Substitutions in a minibinder designed against a polyketide cyclase/dehydrase

The surface covered by the binder was a largely hydrophobic patch on a polyketide cyclase/dehydrase from Gammaproteobacteria, formed by a helical stretch and several neighbouring loops. All structures and effects described here came from comparing computed models, and none was measured.

Target sequence: MFKIKVERIVKKPIDEVFEALSDHASYGSFKAVGVAKLVTEGDEERNGVGALRSIQSGPVKFWERITAFERPTHMEYQIEKAKPIKMQHDKGVIDLKDLGDGTTHVTWISEGRLTVPLPLIGRLFDRQMQKQGTIGFSSILKSIESR

Starting sequence of the 71-residue binder: EKDLIVDFLLFFYYYPGENYEKAKESLKKRFKAFLNSDSAKGFSEEEKKILFDEGVELFKIFYDEYQEERQ

Folding the sequences together gives this model.
């Protein structure tokens, strides 16, 4: 099982941070992400609930569905599919809090398990997912701050 | 630092399309190199054997997946 949690104060206003994190088609602009596409637009809003994004991160590709969308404070997603590694993804959560001084407190959570049918190497896959996810989320938030 | 999982995934992502047996032998060599490295010191000899056997089995699973994706 992997449990990723990144907390960071981003020196940008909450609306800017939320718009950057919810601009699914532009995720490829982040160094941690190779290619990103908005595969399906959301039900009522292009980037909102029902939107499906594909994200290539090195050798792994993820398809992520937006499941909750509350501008500018909250977004949830679920990884519906990943290749070549299959997974059960429990939740992806991004919470933003306006600190009142032009900065934003971000909490980014992703939890699940990689469904590798081999117990010892499967634990190594989960551990690596947690490590790389932590690095990747932190890198994205740093990139937003630097804009 | 050497990481078994990253090396495994990158091997398949950049694999040049060698035949199955050649690809299998290349992966086995990579696994042995990792298991003999300082990065694997935390594993017992029994765990290293299980990791090698599991790695060979996982190779079979991923080889078919990657061959279809490369078409």
């Amino acid at each position: 099982m992997f449990k990723i949690k990144v907390e960071r104060i981003v020196k940008k206003p909450i609306d800017e941070v939320f718009e950057a994190l919810s601009d699914h088609a532009s995720y490829g602009s982040f160094k941690a992400v190779g290619v990103a596409k908005l595969v399906t637009e959301g039900d009522e809003e292009r980037n909102g609930v029902g939107a499906l994004r594909s994200i290539q991160s090195g050798p792994v590709k993820f398809w992520e569905r937006i499941t909750a969308f509350e501008r500018p404070t909250h977004m949830e997603y679920q990884i519906e599919k990943a290749k070549p590694i299959k997974m059960q993804h429990d939740k992806g959560v991004i919470d933003l809090k306006d600190l009142g001084d032009g900065t934003t407190h971000v909490t980014w959570i992703s939890e699940g398990r990689l469904t590798v049918p081999l117990p010892l190497i499967g634990r190594l896959f989960d551990r690596q997912m947690q490590k790389q996810g932590t690095i990747g989320f932190s890198s994205i938030l740093k990139s937003i701050e630097s804009r | 630092e050497k990481d078994l999982i990253v090396d495994f995934l990158l091997f398949f992502y950049y694999y040049p399309g060698e035949n199955y047996e050649k690809a299998k032998e290349s992966l086995k060599k990579r696994f042995k190199a990792f298991l003999n490295s300082d990065s694997a010191k935390g594993f017992s000899e029994e765990e290293k054997k299980i990791l090698f056997d599991e790695g060979v089995e996982l190779f079979k699973i991923f080889y078919d997946e990657y061959q279809e994706e490369r078409q």

Initially, the binder's first helix lay against target Pro59, Pro84 and Ile85 and reached across to Phe125 and Gln128. Its third helix covered target Leu118, Leu120 and Ile121. Each trial made substitutions in the parent sequence, meaning the best binder so far, and was compared with it.

The first trial put phenylalanine in place of Leu9, tryptophan in place of Leu51 and glycine in place of Glu54, and the model indicated much weaker binding. Leu9 had contacted target Pro59, Pro84, Ile85 and Phe125, and Leu51 had met Leu120, Ile121 and Leu124. Glu54 had hydrogen-bonded to the target backbone at Leu120 and Ile121, which a glycine has no side chain to do. The variant could not be placed reliably, and the effects were inseparable.

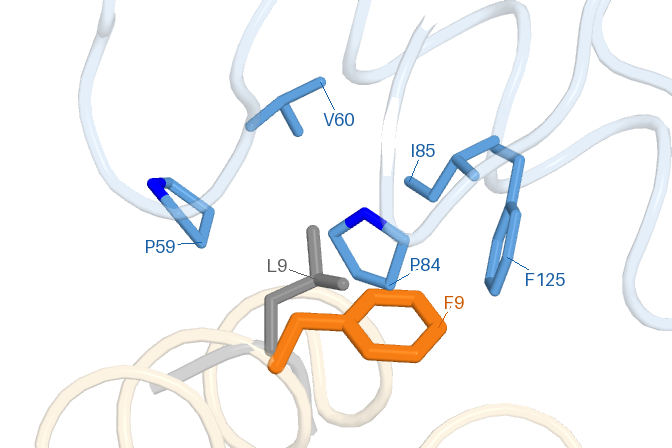
Phenylalanine (orange) in place of Leu9 (gray), with target Pro59, Pro84, Ile85 and Phe125 (blue). These views use one predicted model apiece and draw its polar contacts as dashes; the description keeps to bonds found in a majority of the models.

With phenylalanine in place of each of Ile5, Leu51 and Gly55, predicted binding was far weaker. All three original residues had faced target Ile121, although Gly55 only grazed it. The added rings may have crowded this region, but no dependable complex emerged to confirm it.

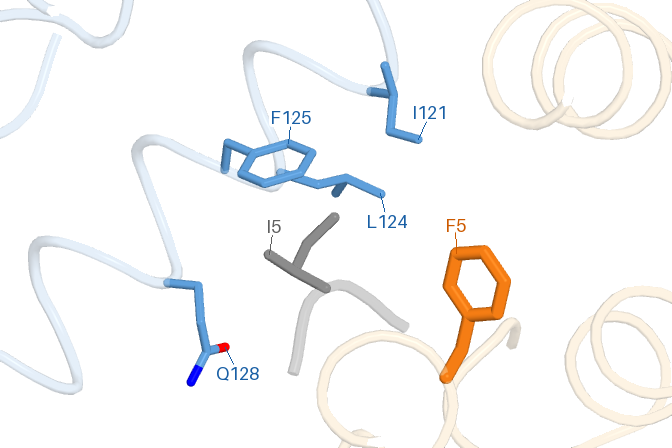
Phenylalanine in place of Ile5, overlaid on the parent's pose beside target Ile121, Leu124, Phe125 and Gln128.

The next trial modelled phenylalanine in place of Leu9, glutamate in place of Leu10 and arginine in place of Glu54, which appeared to impair binding. It introduced bulk and charge near target Pro59 and reversed the charge beside the backbone of Leu120 and Ile121. The binder's placement was uncertain, and no single cause could be assigned.

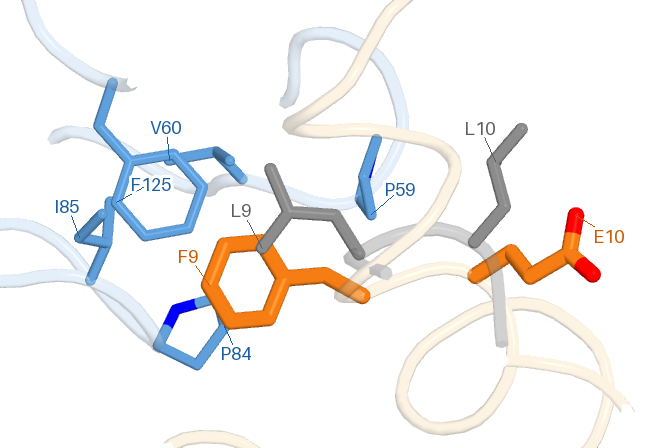
Phenylalanine in place of Leu9 and glutamate in place of Leu10, near target Pro59, Val60, Pro84 and Ile85.

The variant with arginine in place of Leu10 was seemingly no different as a binder in the model. Leucine had rested on target Pro59, whereas arginine hardly reached it, and binder Glu65 gained contact with target Pro84. Close packing at position 10 therefore seemed dispensable in this parent.

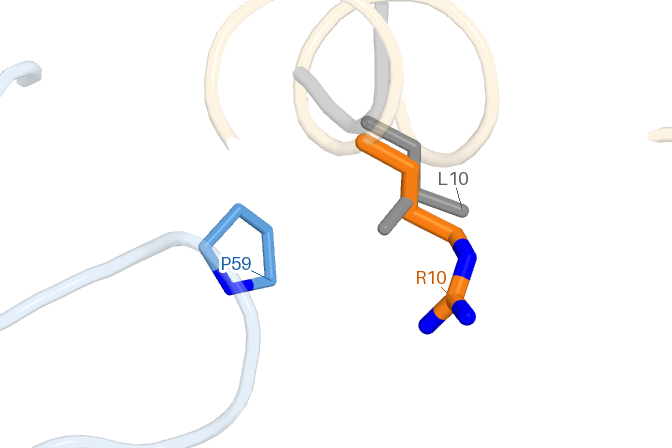
Arginine in place of Leu10, beside target Pro59.

With serine in place of Glu54, the complex showed impaired predicted binding. Glutamate had lain along target Leu118 and hydrogen-bonded to the backbone of Leu120 and Ile121, near the start of a helix, where exposed amide groups welcome an acceptor. Serine was probably too short to do the same, although its complex was too uncertain to show this.

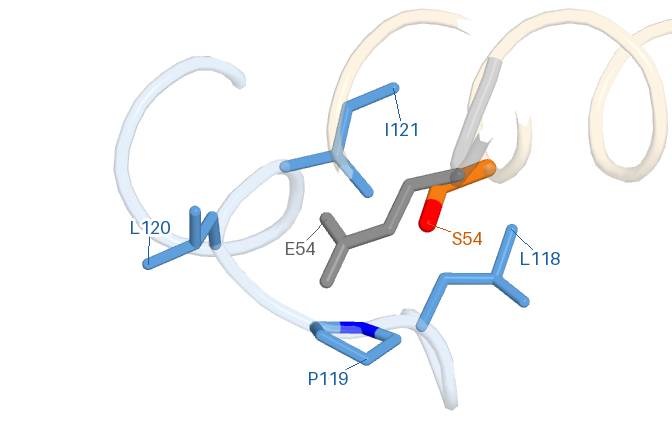
Serine in place of Glu54, with target Leu118, Pro119, Leu120 and Ile121.

Glutamine in place of Glu54 was examined next, and the predicted effect was reduced binding. Glutamine kept the hydrogen bonds but no longer packed against target Leu120, and binder Ile5 lost contact with target Ile121 and Leu124. New contacts, including binder Phe34 with target Leu124, apparently did not compensate. A neutral amide may also have been a poorer acceptor than the carboxylate.

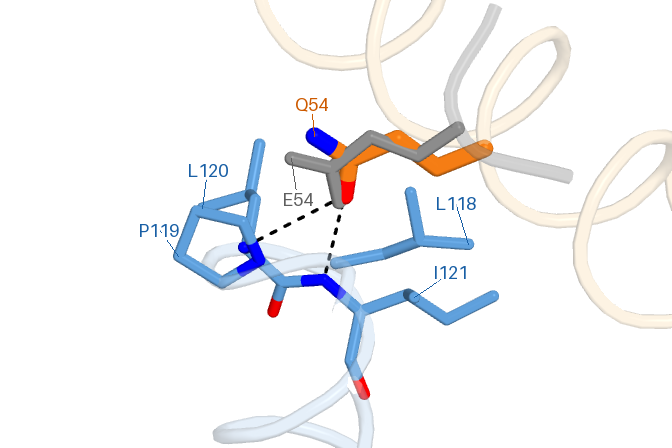
Glutamine in place of Glu54, with target Leu118, Leu120 and Ile121.

According to the model, serine in place of Leu10, glutamine in place of Glu54 and tyrosine in place of Phe62 together had little effect on binding. Ser10 only brushed target Pro59, and Tyr62 kept Pro84 and Ile85 but lost Phe125. This time Gln54 retained its packing on target Leu120 as well as the hydrogen bonds, suggesting that its cost depended on context.

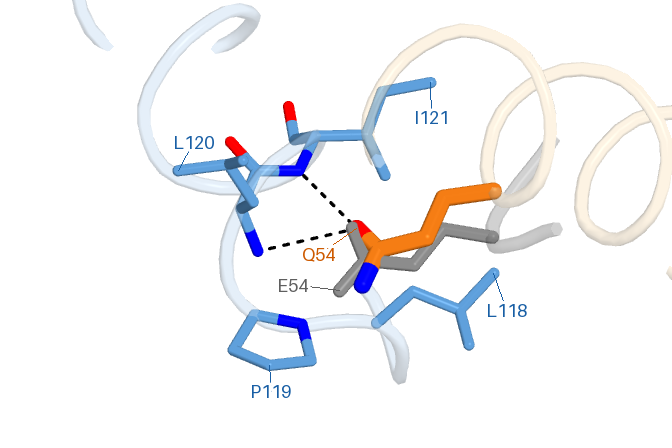
Glutamine in place of Glu54, facing target Leu118, Pro119, Leu120 and Ile121.

Predicted binding with tryptophan in place of Glu47, leucine in place of Ile50 and aspartate in place of Glu54 was much weaker. The original residues all touched target Leu120 from the third helix. Aspartate preserved the charge with a shorter reach, which might have mattered, but the variant had no well-defined position and the other substitutions could equally have contributed.

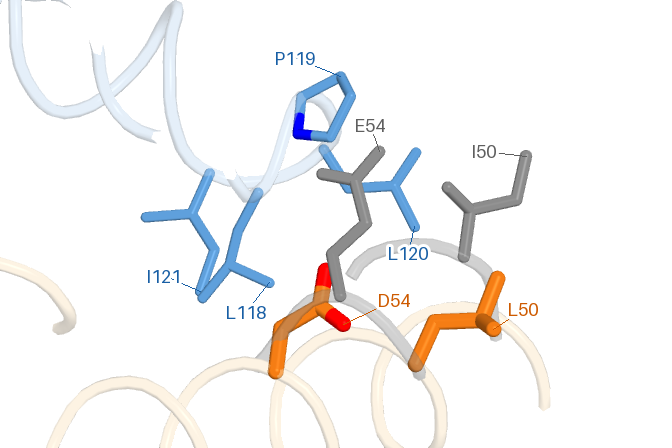
Aspartate in place of Glu54 and leucine in place of Ile50, near target Leu118, Leu120 and Ile121.

Methionine in place of Leu10, arginine in place of Tyr13 and tyrosine in place of Phe62 appeared to leave modelled binding essentially unaffected. Met10 and Arg13 still met target Pro59, presumably through their long aliphatic portions, while Tyr62 reproduced the contacts of phenylalanine with Pro84, Ile85 and Phe125.

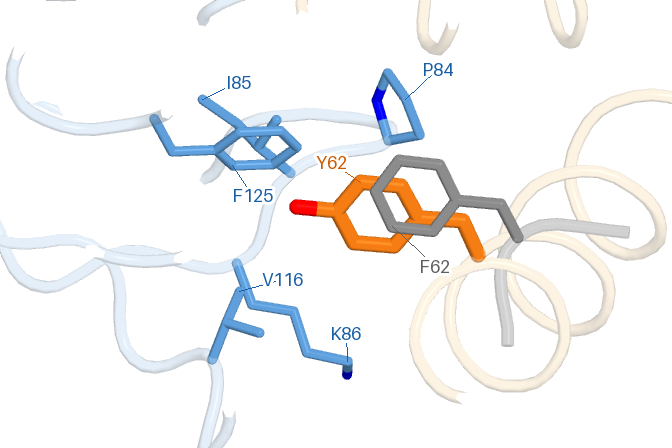
Tyrosine in place of Phe62, with target Pro84, Ile85, Val116 and Phe125.

The variant with tryptophan in place of Ile5, lysine in place of Glu47 and aspartate in place of Glu54 was predicted to be a far weaker binder. Ile5 had fitted against target Ile121, Leu124, Phe125 and Gln128, where an indole may have been too large. Both glutamates beside target Leu120 also changed, however, and no trustworthy arrangement was obtained.

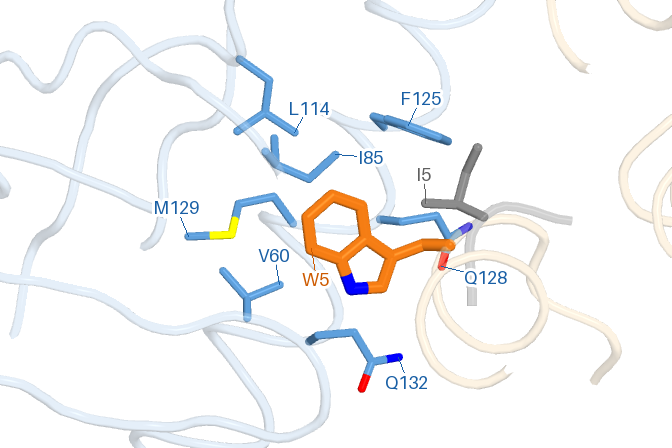
Tryptophan in place of Ile5, among target Leu114, Phe125, Gln128 and Met129.

With methionine in place of Ile5, the complex showed improved predicted binding. Methionine gave up target Ile121 and Leu124, kept Phe125 and Gln128, and reached Met129. The binder backbone at positions 4 and 5 now hydrogen-bonded to target Gln128, and binder Asp3 to Gln132. The flexible, unbranched side chain probably let this end of the helix settle more favourably. This variant became the parent sequence.

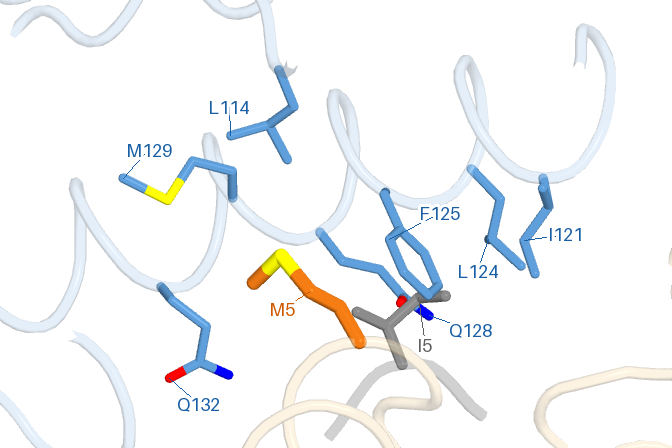
Methionine in place of Ile5, with target Ile121, Leu124, Phe125, Gln128 and Met129.

For proline in place of Glu57, the prediction was reduced binding. Glutamate had packed against target Leu118, whereas proline made no consistent contact, and binder Phe8 lost target Phe125. Proline lacks the amide hydrogen needed within a helix and may have disturbed the third helix, despite contacts gained by binder Phe62 and Glu65.

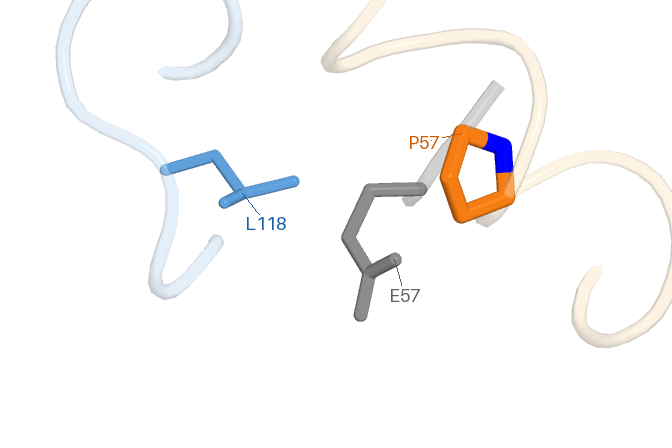
Proline in place of Glu57, beside target Leu118.

The model suggested that asparagine in place of Asp3 had no appreciable effect on binding. This loop residue still touched target Gln128 but lost its hydrogen bond to Gln132, so that bond probably contributed little.

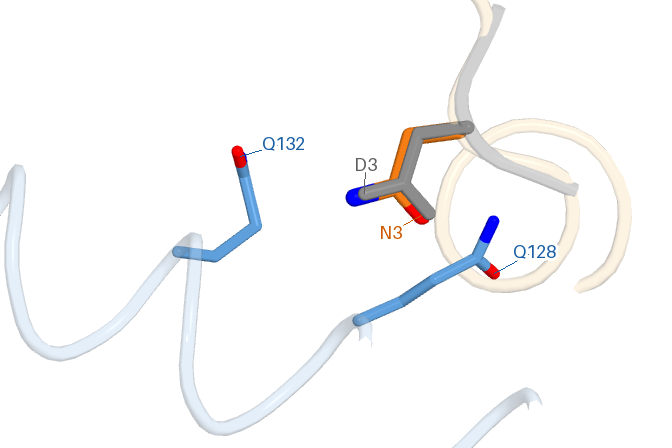
Asparagine in place of Asp3, with target Gln128 and Gln132.

With glutamate in place of Tyr13, leucine in place of Phe43 and arginine in place of Glu54, computed binding was far weaker. The aromatic residues had covered target Pro59 and Leu124, respectively, and an arginine side chain could not accept hydrogen bonds as glutamate had. The model found no convincing placement, leaving each contribution unknown.

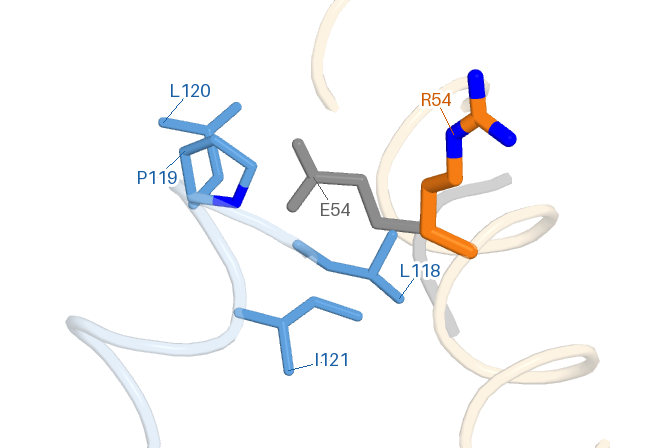
Arginine in place of Glu54, near target Leu118, Pro119, Leu120 and Ile121.

Isoleucine in place of Leu9 was modelled next and appeared to impair binding. It kept target Pro59 and Ile85 and added Pro84, while binder Ile61 gained target Pro117, so the contacts did not explain the decline. Branching close to the backbone may have suited the helix less well.

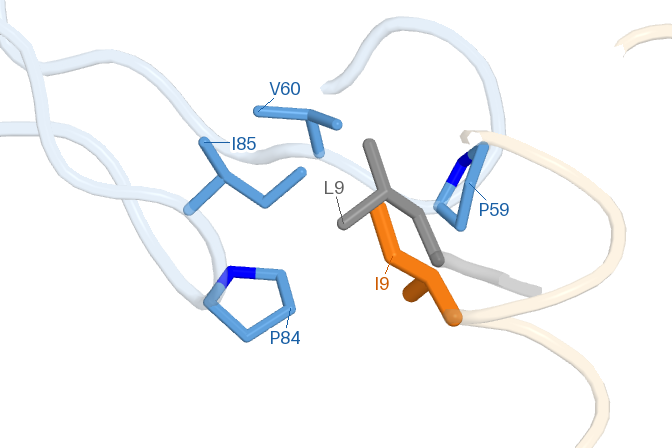
Isoleucine in place of Leu9, with target Pro59, Val60, Pro84 and Ile85.

The variant with isoleucine in place of Leu4, tyrosine in place of Phe43 and glutamine in place of Glu54 was seemingly a stronger binder in the model. Ile4 kept target Leu124 and the backbone hydrogen bond to Gln128 but lost Phe125, and Tyr43 only skimmed Leu124. Gln54 preserved its hydrogen bonds while losing packing on target Pro119 and Leu120. These sparser contacts did not account for the gain, and no substitution could be credited alone. All three were carried into the new parent sequence.

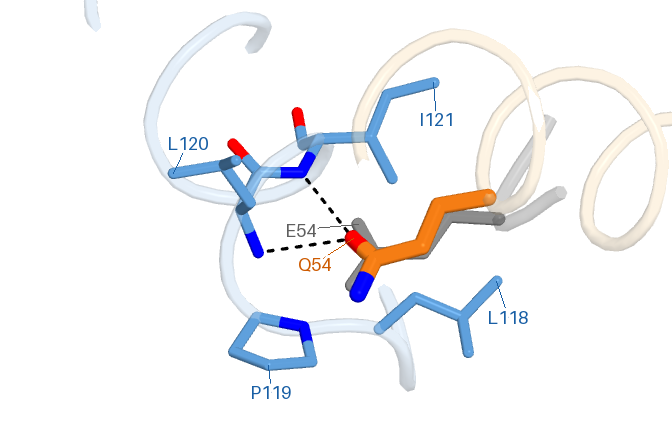
Glutamine in place of Glu54, beside target Leu118, Pro119, Leu120 and Ile121.

With proline in place of Glu57 in this parent, the complex showed greatly impaired predicted binding. Contact with target Leu118 again disappeared, and binder Leu9, Phe12 and Phe31 lost target Ile85, Pro84 and Ile121, respectively. Gains further along the third helix accompanied these losses, consistent with a shift of the whole binder.

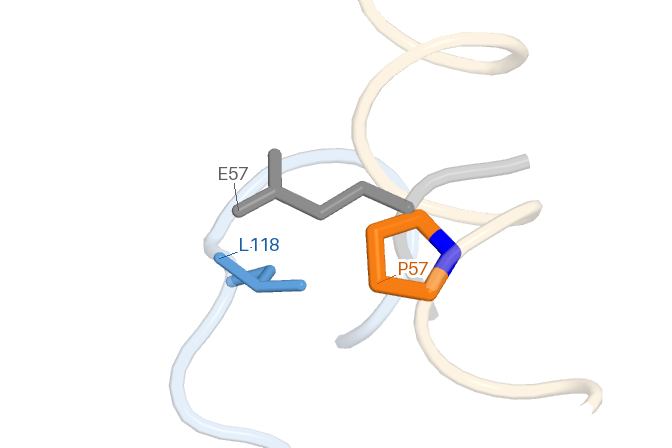
Proline in place of Glu57, near target Leu118.

Asparagine in place of Leu10 was then examined, and the prediction was much weaker binding. Asparagine still touched target Pro59, but binder Ile4, Leu9 and Phe12 lost target Leu124, Ile85 and Pro84, respectively. Polarity alone was an unlikely cause, since arginine and, in combination, serine had been tolerated in an earlier parent. Asparagine's low helix propensity, or the changed background, may have been responsible.

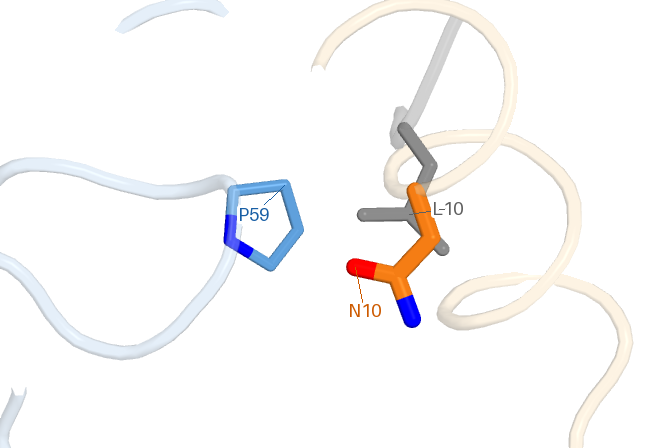
Asparagine in place of Leu10, beside target Pro59.

The best design overall carried Ile4, Met5, Tyr43 and Gln54. Its interface was modelled with confidence, and it was predicted to bind far better than the starting sequence.

Final sequence: EKDIMVDFLLFFYYYPGENYEKAKESLKKRFKAFLNSDSAKGYSEEEKKILFDQGVELFKIFYDEYQEERQ

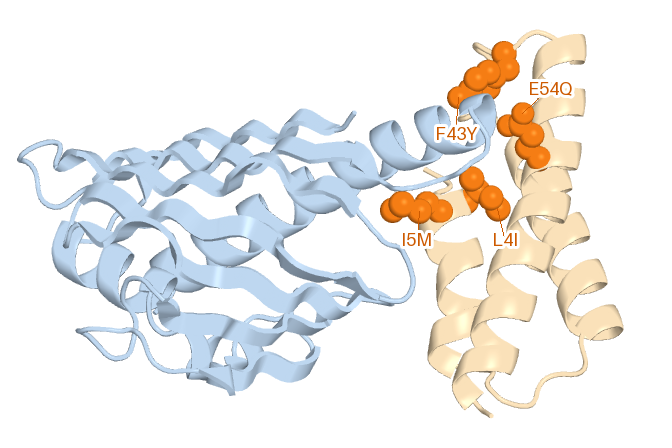
The final complex, with the target in pale blue, the binder in pale orange and side chains differing from the start as orange spheres.

The predictions favoured a binder that covered this target with hydrophobic side chains of moderate size and satisfied its exposed polar groups. Methionine was preferred to isoleucine at binder position 5, against target Phe125 and Met129, with the adjoining backbone bonded to Gln128. Leucine was preferred to isoleucine at position 9, against target Pro59 and Ile85. Binder Leu51 and Leu58 covered the patch around target Ile121, although neither was tested alone. Position 54 appeared to need a hydrogen-bond acceptor long enough to reach the target backbone at Leu120 and Ile121, either glutamate or, depending on the other substitutions, glutamine. Positions 3, 13 and 62 accepted some variation, as did position 10 in the starting sequence.

The predictions disfavoured proline at position 57, asparagine at position 10 and serine at position 54. Every variant with glycine, aspartate or arginine at position 54, or an aromatic residue at position 5, 9 or 51, also fared worse, although these were only tested in combinations.